# Reading a nanobody interface on a DUF4363 protein

A lone tyrosine stands out among the valines, lysines and acidic residues of a mostly helical site on the target, a DUF4363 family protein from Ammoniphilus sp. CFH 90114. The binder is a 119-residue nanobody (VHH). All structures and outcomes here are model predictions, and none has been checked by experiment.

Target, possibly one domain of the protein: MLLVSCVNPFKVPMTEQQDIKSWILKAEKEISKDNWREAQKIGNELSDGWGSIRKRISLNASSDEMTQMDIAIEQFKVYVKEEDKTVALAEVERLKQLWQTLASL

Starting nanobody: QVQLVESGGGLVQAGGSLRLSCGASGTISSLNLMGWYRQASGKQRELVASILRPGTIRYADSVKGRFTISRDNAKNTVYLQMNSLKPEDTAVYYCKAIQSIRGDLVDYWGQGTQVTVSS

Predicted complex (target, then binder):
Amino acid sequence: MLLVSCVNPFKVPMTEQQDIKSWILKAEKEISKDNWREAQKIGNELSDGWGSIRKRISLNASSDEMTQMDIAIEQFKVYVKEEDKTVALAEVERLKQLWQTLASL
Amino acid sequence: QVQLVESGGGLVQAGGSLRLSCGASGTISSLNLMGWYRQASGKQRELVASILRPGTIRYADSVKGRFTISRDNAKNTVYLQMNSLKPEDTAVYYCKAIQSIRGDLVDYWGQGTQVTVSS
Repeated sequence: MLLVSCVNPFKVPMTEQQDIKSWILKAEKEISKDNWREAQKIGNELSDGWGSIRKRISLNASSDEMTQMDIAIEQFKVYVKEEDKTVALAEVERLKQLWQTLASL
Repeated sequence: QVQLVESGGGLVQAGGSLRLSCGASGTISSLNLMGWYRQASGKQRELVASILRPGTIRYADSVKGRFTISRDNAKNTVYLQMNSLKPEDTAVYYCKAIQSIRGDLVDYWGQGTQVTVSS
């Protein structure tokens, strides 16, 4: 009943949330320019950044939401490696939608 | 490790059809993408078709409407139905699979199967 419940210790800090959001937005820009090496670096940064906050987010997210984000990042990295612009951009849009939901928790 | 075995190649007249199959074996849980690439003599290997899920299928522009990729996850097998074949489809067709292991992507390739389309 004390102050710990007034501060959610499981809330991901704003700086880590901004990193993931900014990587998703940068991925869209780099893929649009055919900058596939940068897009691959972003995919790795997304994978690492998500991994570092995943447990904290899972305390408030459903198992399905966690799995969907895991899959979306993996599929994004695959289609960036394949240099498929159309599908890679579709995966970016999926990442935006999933992250909007997960970041609100 | 994943091993890929192609079958179904051969000689066919222009306008004909062939169906390629590629079976995956080994440590095959969670294969992400499977697909077909081809390499004509003197050219670089190019994507023909790939499938991750039924809703995520890609075709090279040169084969759209003529080739159909499908996947049987229970058998870990990918198929390429090739219709209305043209001499320019002549190539060695390679099966590819991508597996994610701890966030790293690993490519696997088959040995290839020759498709020859005569006029």

Numbering runs sequentially along each chain and follows no antibody scheme. Mutations are always in the binder, and each variant is compared with the parent sequence, the best design up to that point.

## S50E, R58L and I98V

Q: What happens when S50E and R58L in CDR2 are combined with I98V in CDR3?

A: The variant is expected to be a weaker binder, and it has no reliable pose. In the parent sequence, S50 grazes target Y79, R58 forms a salt bridge with target D84, and I98 rests against target E82. Trading a positive charge for a negative one near these acids may hurt, but no mutation is isolated.

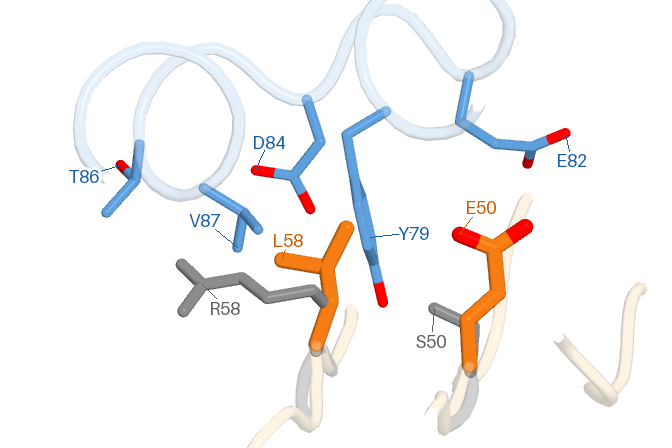
R58L and S50E are laid onto the earlier pose near target Y79, E82, D84 and V87, with old side chains gray, new ones orange and target residues blue. Throughout, dashed lines are the polar contacts of just the one model drawn; the text follows the consensus of the predictions, so the two can differ.

## D107M

Q: How does the CDR3 mutation D107M fare?

A: A weaker binder is expected. D107 pairs with target K81, and uncharged methionine cannot form that salt bridge. This is the likely cost, although the variant's pose is uncertain.

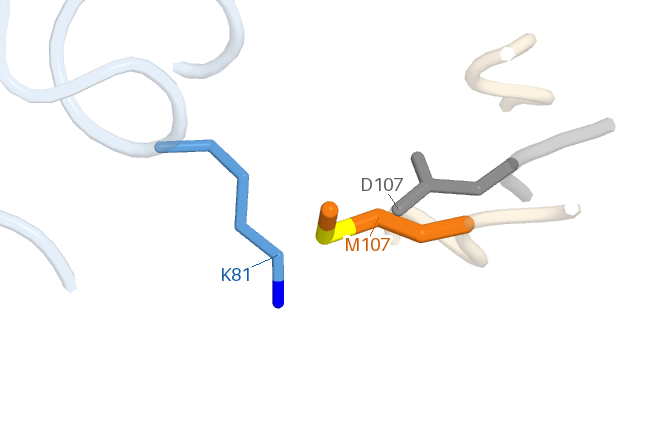
D107M is shown beside target K81.

## L33E, L52Q and S100P

Q: What follows from L33E, L52Q and S100P, one in each CDR?

A: Together they are expected to make a weaker binder, with no dependable placement. L33 lies against target V78, L52 against target Q75 and Y79, and S100 hydrogen-bonds to target E74. Polar replacements may spoil the leucines' packing, and proline has no hydroxyl, but the effects cannot be separated.

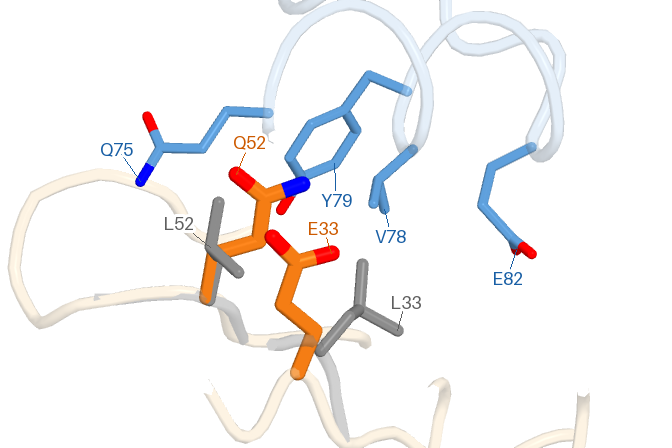
L52Q and L33E are overlaid on the earlier pose near target Q75, V78 and Y79.

## R53K

Q: What is the effect of R53K in CDR2?

A: This variant is expected to be a weaker binder. R53 hydrogen-bonds to target Q75 and sits near the like-charged target R94. Lysine keeps that repulsion while offering less reach and fewer hydrogen-bond donors, a possible explanation in the absence of a trustworthy pose.

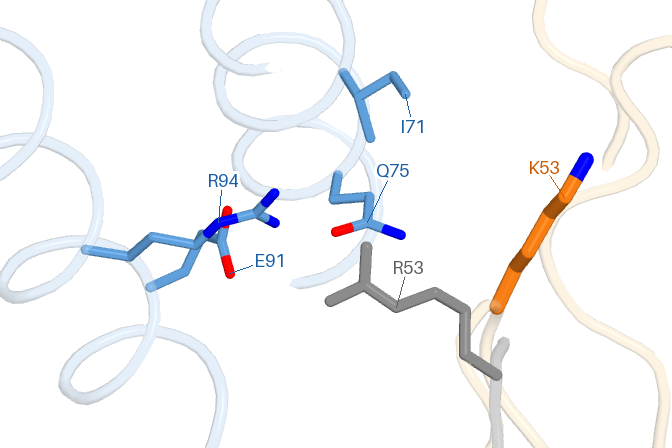
R53K appears with target I71, Q75, E91 and R94.

## N32G, S50N and L52I

Q: What does N32G in CDR1 do alongside S50N and L52I in CDR2?

A: The expectation is a weaker binder, and docking is uncertain. Glycine removes the side chain with which N32 hydrogen-bonds to target E74, while the other mutations reshape residues next to target Y79. Any of them could be responsible.

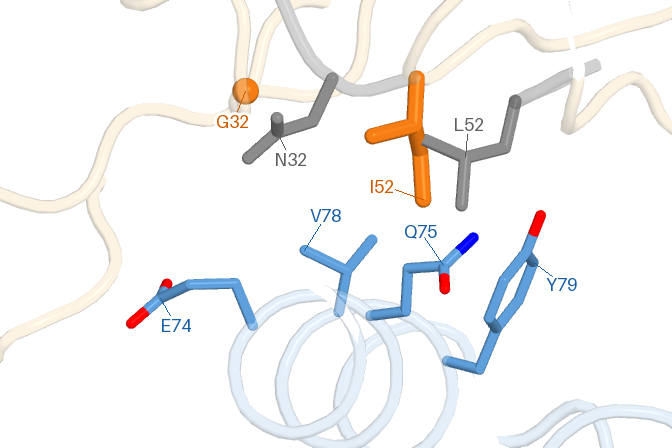
L52I and N32G are drawn with target E74, Q75, V78 and Y79.

## L33K, L52D and D107G

Q: How do L33K, L52D and D107G, spread across the CDRs, perform?

A: They are expected to yield a weaker binder, without a settled pose. Charges replace the leucines that cover target V78 and Y79, and the salt-bridge partner of target K81 disappears. Both burying charge and losing an ion pair are plausible costs.

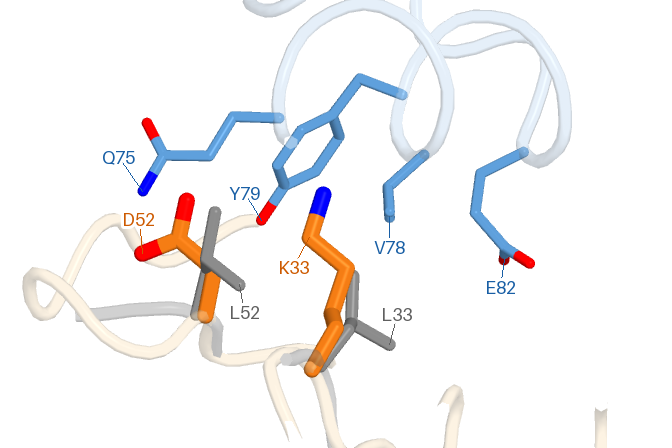
L33K and L52D are superimposed on the earlier pose near target Q75, V78 and Y79.

## L105V

Q: What comes of L105V in CDR3?

A: The result is expected to be a weaker binder. L105 nestles against target K77, V78 and K81, where the lysine stems offer a nonpolar surface. Shorter valine may not reach it, though no reliable pose confirms this.

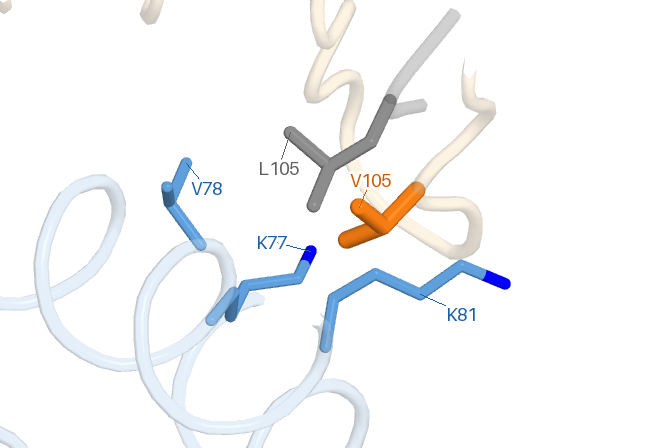
L105V is shown with target K77, V78 and K81.

## L52Y

Q: How does L52Y in CDR2 compare with the parent sequence?

A: It is expected to be a much stronger binder and becomes the parent sequence. Where leucine touches target Q75 and Y79, tyrosine spreads across target V78, Y79, E82 and V87 and hydrogen-bonds to target D84. A broad ring with a polar tip seems to suit this nonpolar patch edged with acids. Binder R53 also gains a salt bridge with target E74, while binder L33 and T56 lose their packing on target V78 and Y79, respectively.

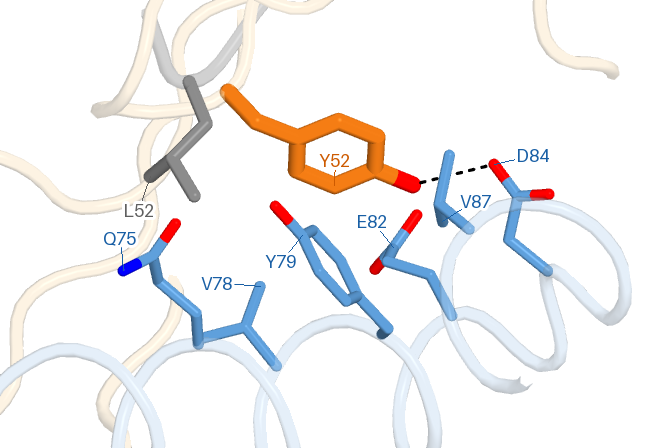
L52Y appears among target V78, Y79, E82, D84 and V87.

## S100L

Q: What does S100L do in CDR3?

A: The variant is expected to bind about as well as the parent sequence and is not kept. Leucine still touches target E74 but gives up serine's hydrogen bond to it, suggesting that this bond is dispensable.

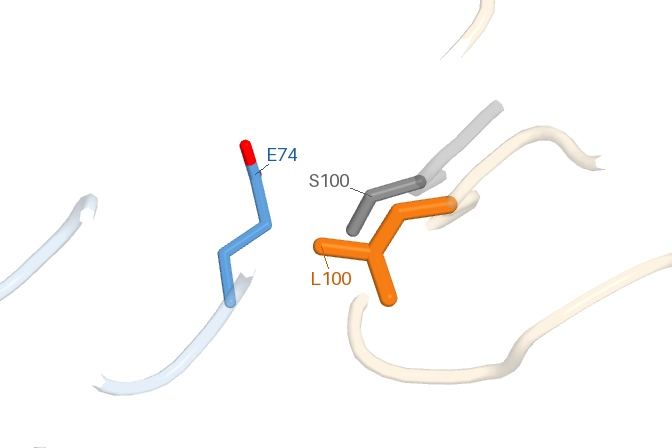
S100L is drawn beside target E74.

## T56V

Q: What is the outcome of T56V in CDR2?

A: Predicted binding is essentially unchanged, so T56 stays. Threonine and valine are similar in shape, and each only brushes target V87, which probably leaves little to gain or lose.

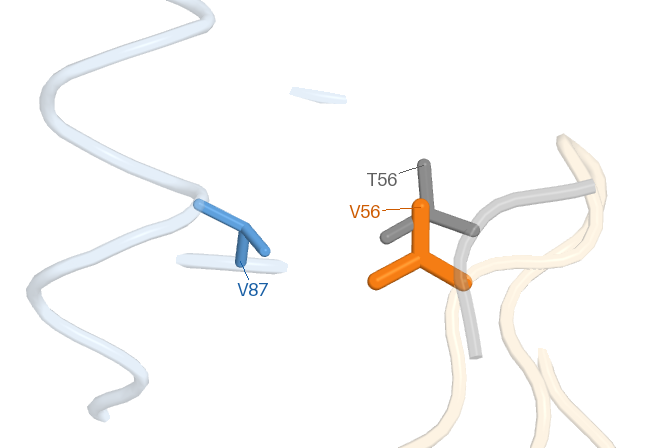
T56V is shown next to target V87.

## Y52W, R53Y and R58Q

Q: What happens with Y52W, R53Y and R58Q, all in CDR2?

A: A much weaker binder is expected, and no convincing pose emerges. The arginines' salt bridges to target E74 and D84 become impossible, and bulkier tryptophan lacks the hydroxyl that Y52 offers target D84. The loss cannot be pinned on one mutation.

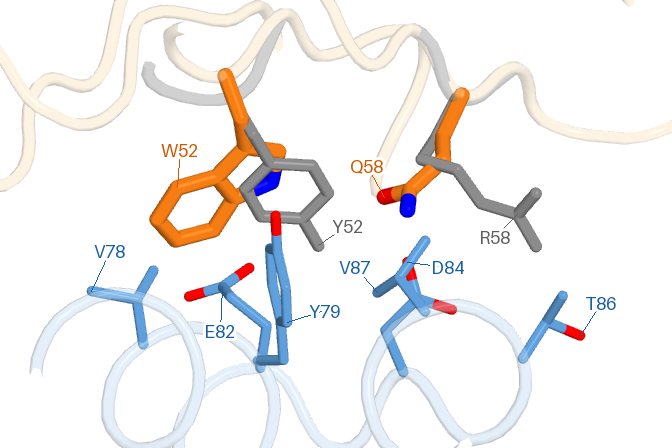
Y52W and R58Q are laid onto the earlier pose near target Y79, E82, D84 and V87.

## Y52Q, I57L and S100D

Q: How do Y52Q and I57L in CDR2 fare with S100D in CDR3?

A: This combination is expected to be a far weaker binder, with its placement in doubt. Glutamine removes the ring covering target V78 and Y79, and aspartate brings negative charge toward target E74. Either could hurt, and I57, which has no steady target contact, might matter indirectly.

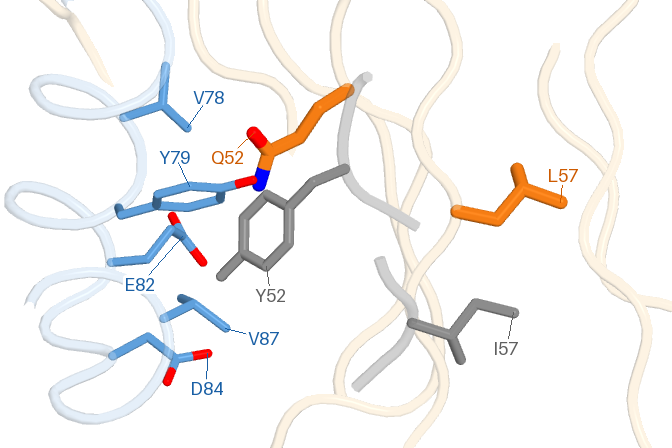
Y52Q and I57L appear with target V78, Y79, E82, D84 and V87.

## L33Y

Q: What is the effect of L33Y in CDR1?

A: The variant is expected to be a stronger binder and takes over as the parent sequence. L33 by now leans on target E82, and tyrosine extends that contact to target V78 and Y79, probably filling the space better. Binder Y52 shifts, leaving target D84 and V87 to hydrogen-bond with target E74 and touch target Q75.

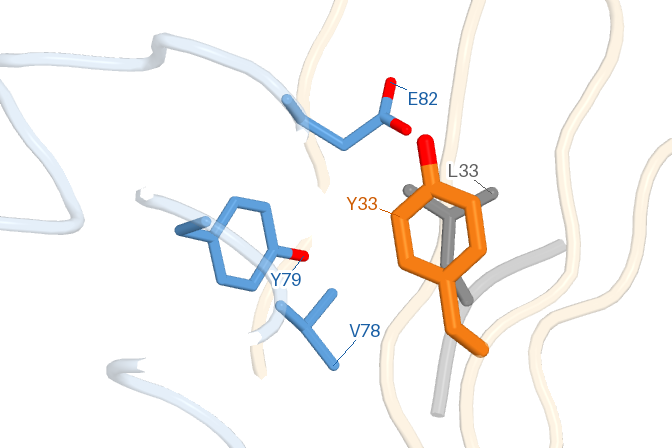
L33Y is drawn against target V78, Y79 and E82.

## L105Y

Q: What follows from L105Y in CDR3?

A: It is expected to be a much weaker binder. Tyrosine retains leucine's packing on target K77, V78 and K81 and adds a hydrogen bond to target E74. However, binder N32 and Y52 lose their own bonds to that glutamate, and binder D107 approaches the like-charged target E82. In this setting, the larger ring appears to disrupt more than it adds.

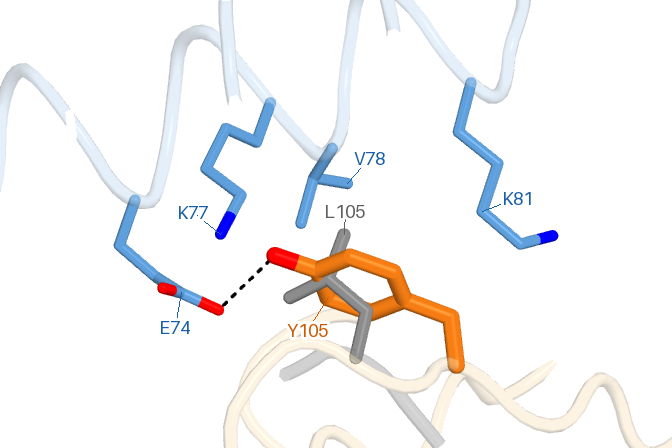
L105Y is shown with target E74, K77, V78 and K81.

## Y52H

Q: How does Y52H in CDR2 perform?

A: The expectation is a far weaker binder. Like tyrosine, histidine hydrogen-bonds to target E74 and lies against target Q75 and Y79. It even adds a bond to target Q75 and contact with target V78, although binder R58 leaves target T86. These contacts do not explain so large a drop.

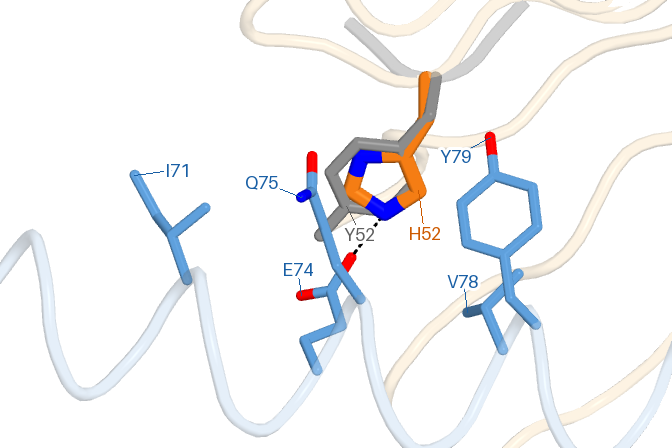
Y52H appears with target E74, Q75, V78 and Y79.

## I98T

Q: What comes of I98T in CDR3?

A: A much weaker binder is expected. Isoleucine sits against target V78 and E82, whereas threonine only skims the glutamate. Binder Y33 also loses target Y79, and binder Y52 swings from target E74 back to D84. Here the smaller, polar side chain seems to give up packing without finding a partner for its hydroxyl.

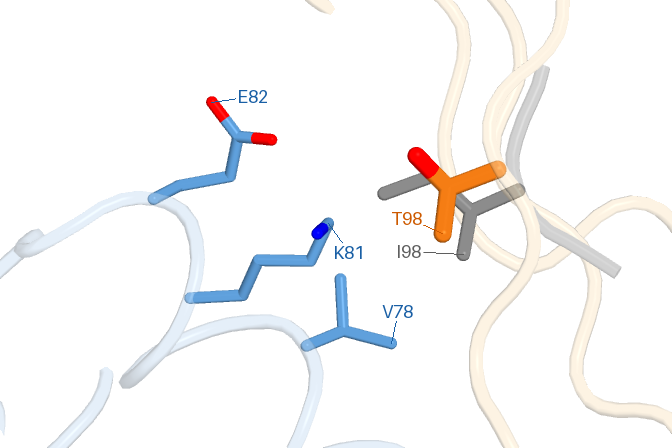
I98T is drawn near target V78, K81 and E82.

## P54H, I98T and L105Y

Q: What happens when P54H in CDR2 is combined with I98T and L105Y in CDR3?

A: The variant is expected to be a stronger binder and becomes the parent sequence. P54 has no steady target contact, but H54 packs against target I71 and Q75 and hydrogen-bonds to target E74. T98 now touches target K81 and hydrogen-bonds to target E82, while Y105 keeps leucine's packing and bonds to the backbone of target V78. Binder Y52 and R53 regain target D84 and E74, respectively, although binder Y33 loses target V78 and Y79, and framework Y37 loses its bond to target E82.

I98T and L105Y are each strongly unfavorable alone, so their effects depend on context, perhaps through a shifted pose. P54H is never tried alone and cannot be given sole credit.

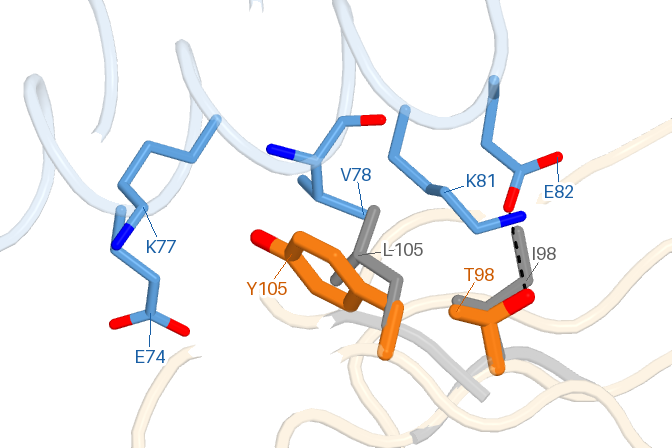
L105Y and I98T are shown with target E74, K77, V78, K81 and E82, with the old binder laid onto the new pose.

## T98A

Q: What does T98A do in CDR3?

A: The variant is expected to be a far weaker binder and is discarded. Alanine cannot make threonine's hydrogen bond to target E82 and offers less surface to target K81. Those losses are the likely cause, though the pose is too uncertain to show it.

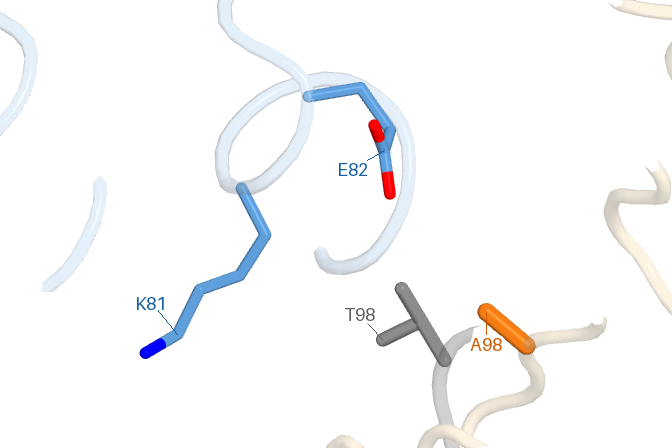
T98A appears beside target K81 and E82.

## The final design and what the target wants

The best design carries L33Y, L52Y, P54H, I98T and L105Y. It has a confidently modelled interface and is expected to be a much stronger binder than the starting nanobody.

Final nanobody: QVQLVESGGGLVQAGGSLRLSCGASGTISSLNYMGWYRQASGKQRELVASIYRHGTIRYADSVKGRFTISRDNAKNTVYLQMNSLKPEDTAVYYCKATQSIRGDYVDYWGQGTQVTVSS

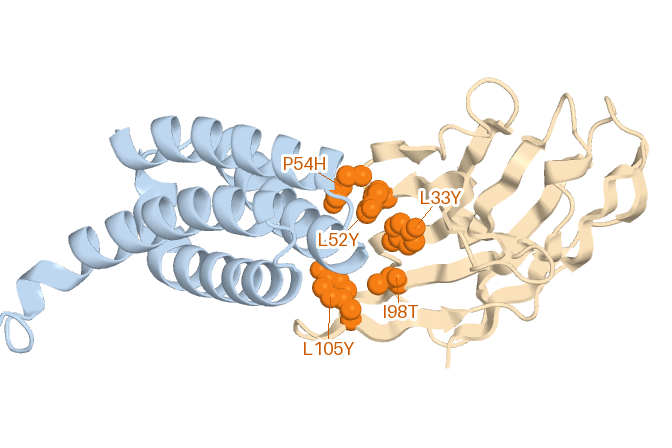
The whole final complex shows the target in pale blue, the binder in pale orange and side chains that differ from the start as orange spheres.

The predictions favor tyrosine at binder position 52, covering target V78 and Y79 with its hydroxyl near an acid. Tyrosine is also preferred over leucine at binder position 33, beside target E82.

Around this core, the favored design matches the target's charges: binder R53 pairs with target E74, R58 with target D84, K96 with target E82, and D107 with target K81. Of these, only positions 53 and 107 are probed by single mutations. Binder N32 and H54 add hydrogen bonds to target E74.

Binder positions 98 and 105 need enough side chain to reach the stretch from target K77 to E82. The predictions favor isoleucine and leucine with P54, or threonine and tyrosine together with H54. Binder positions 56 and 100 tolerate valine and leucine, respectively, in the setting tried.

The predictions argue against histidine at binder position 52, lysine at 53, alanine at 98, valine at 105, removing the charge at 107, and introducing I98T or L105Y alone. An added hydrogen bond is not enough by itself, so each mutation is best judged together with what its neighbors gain and lose.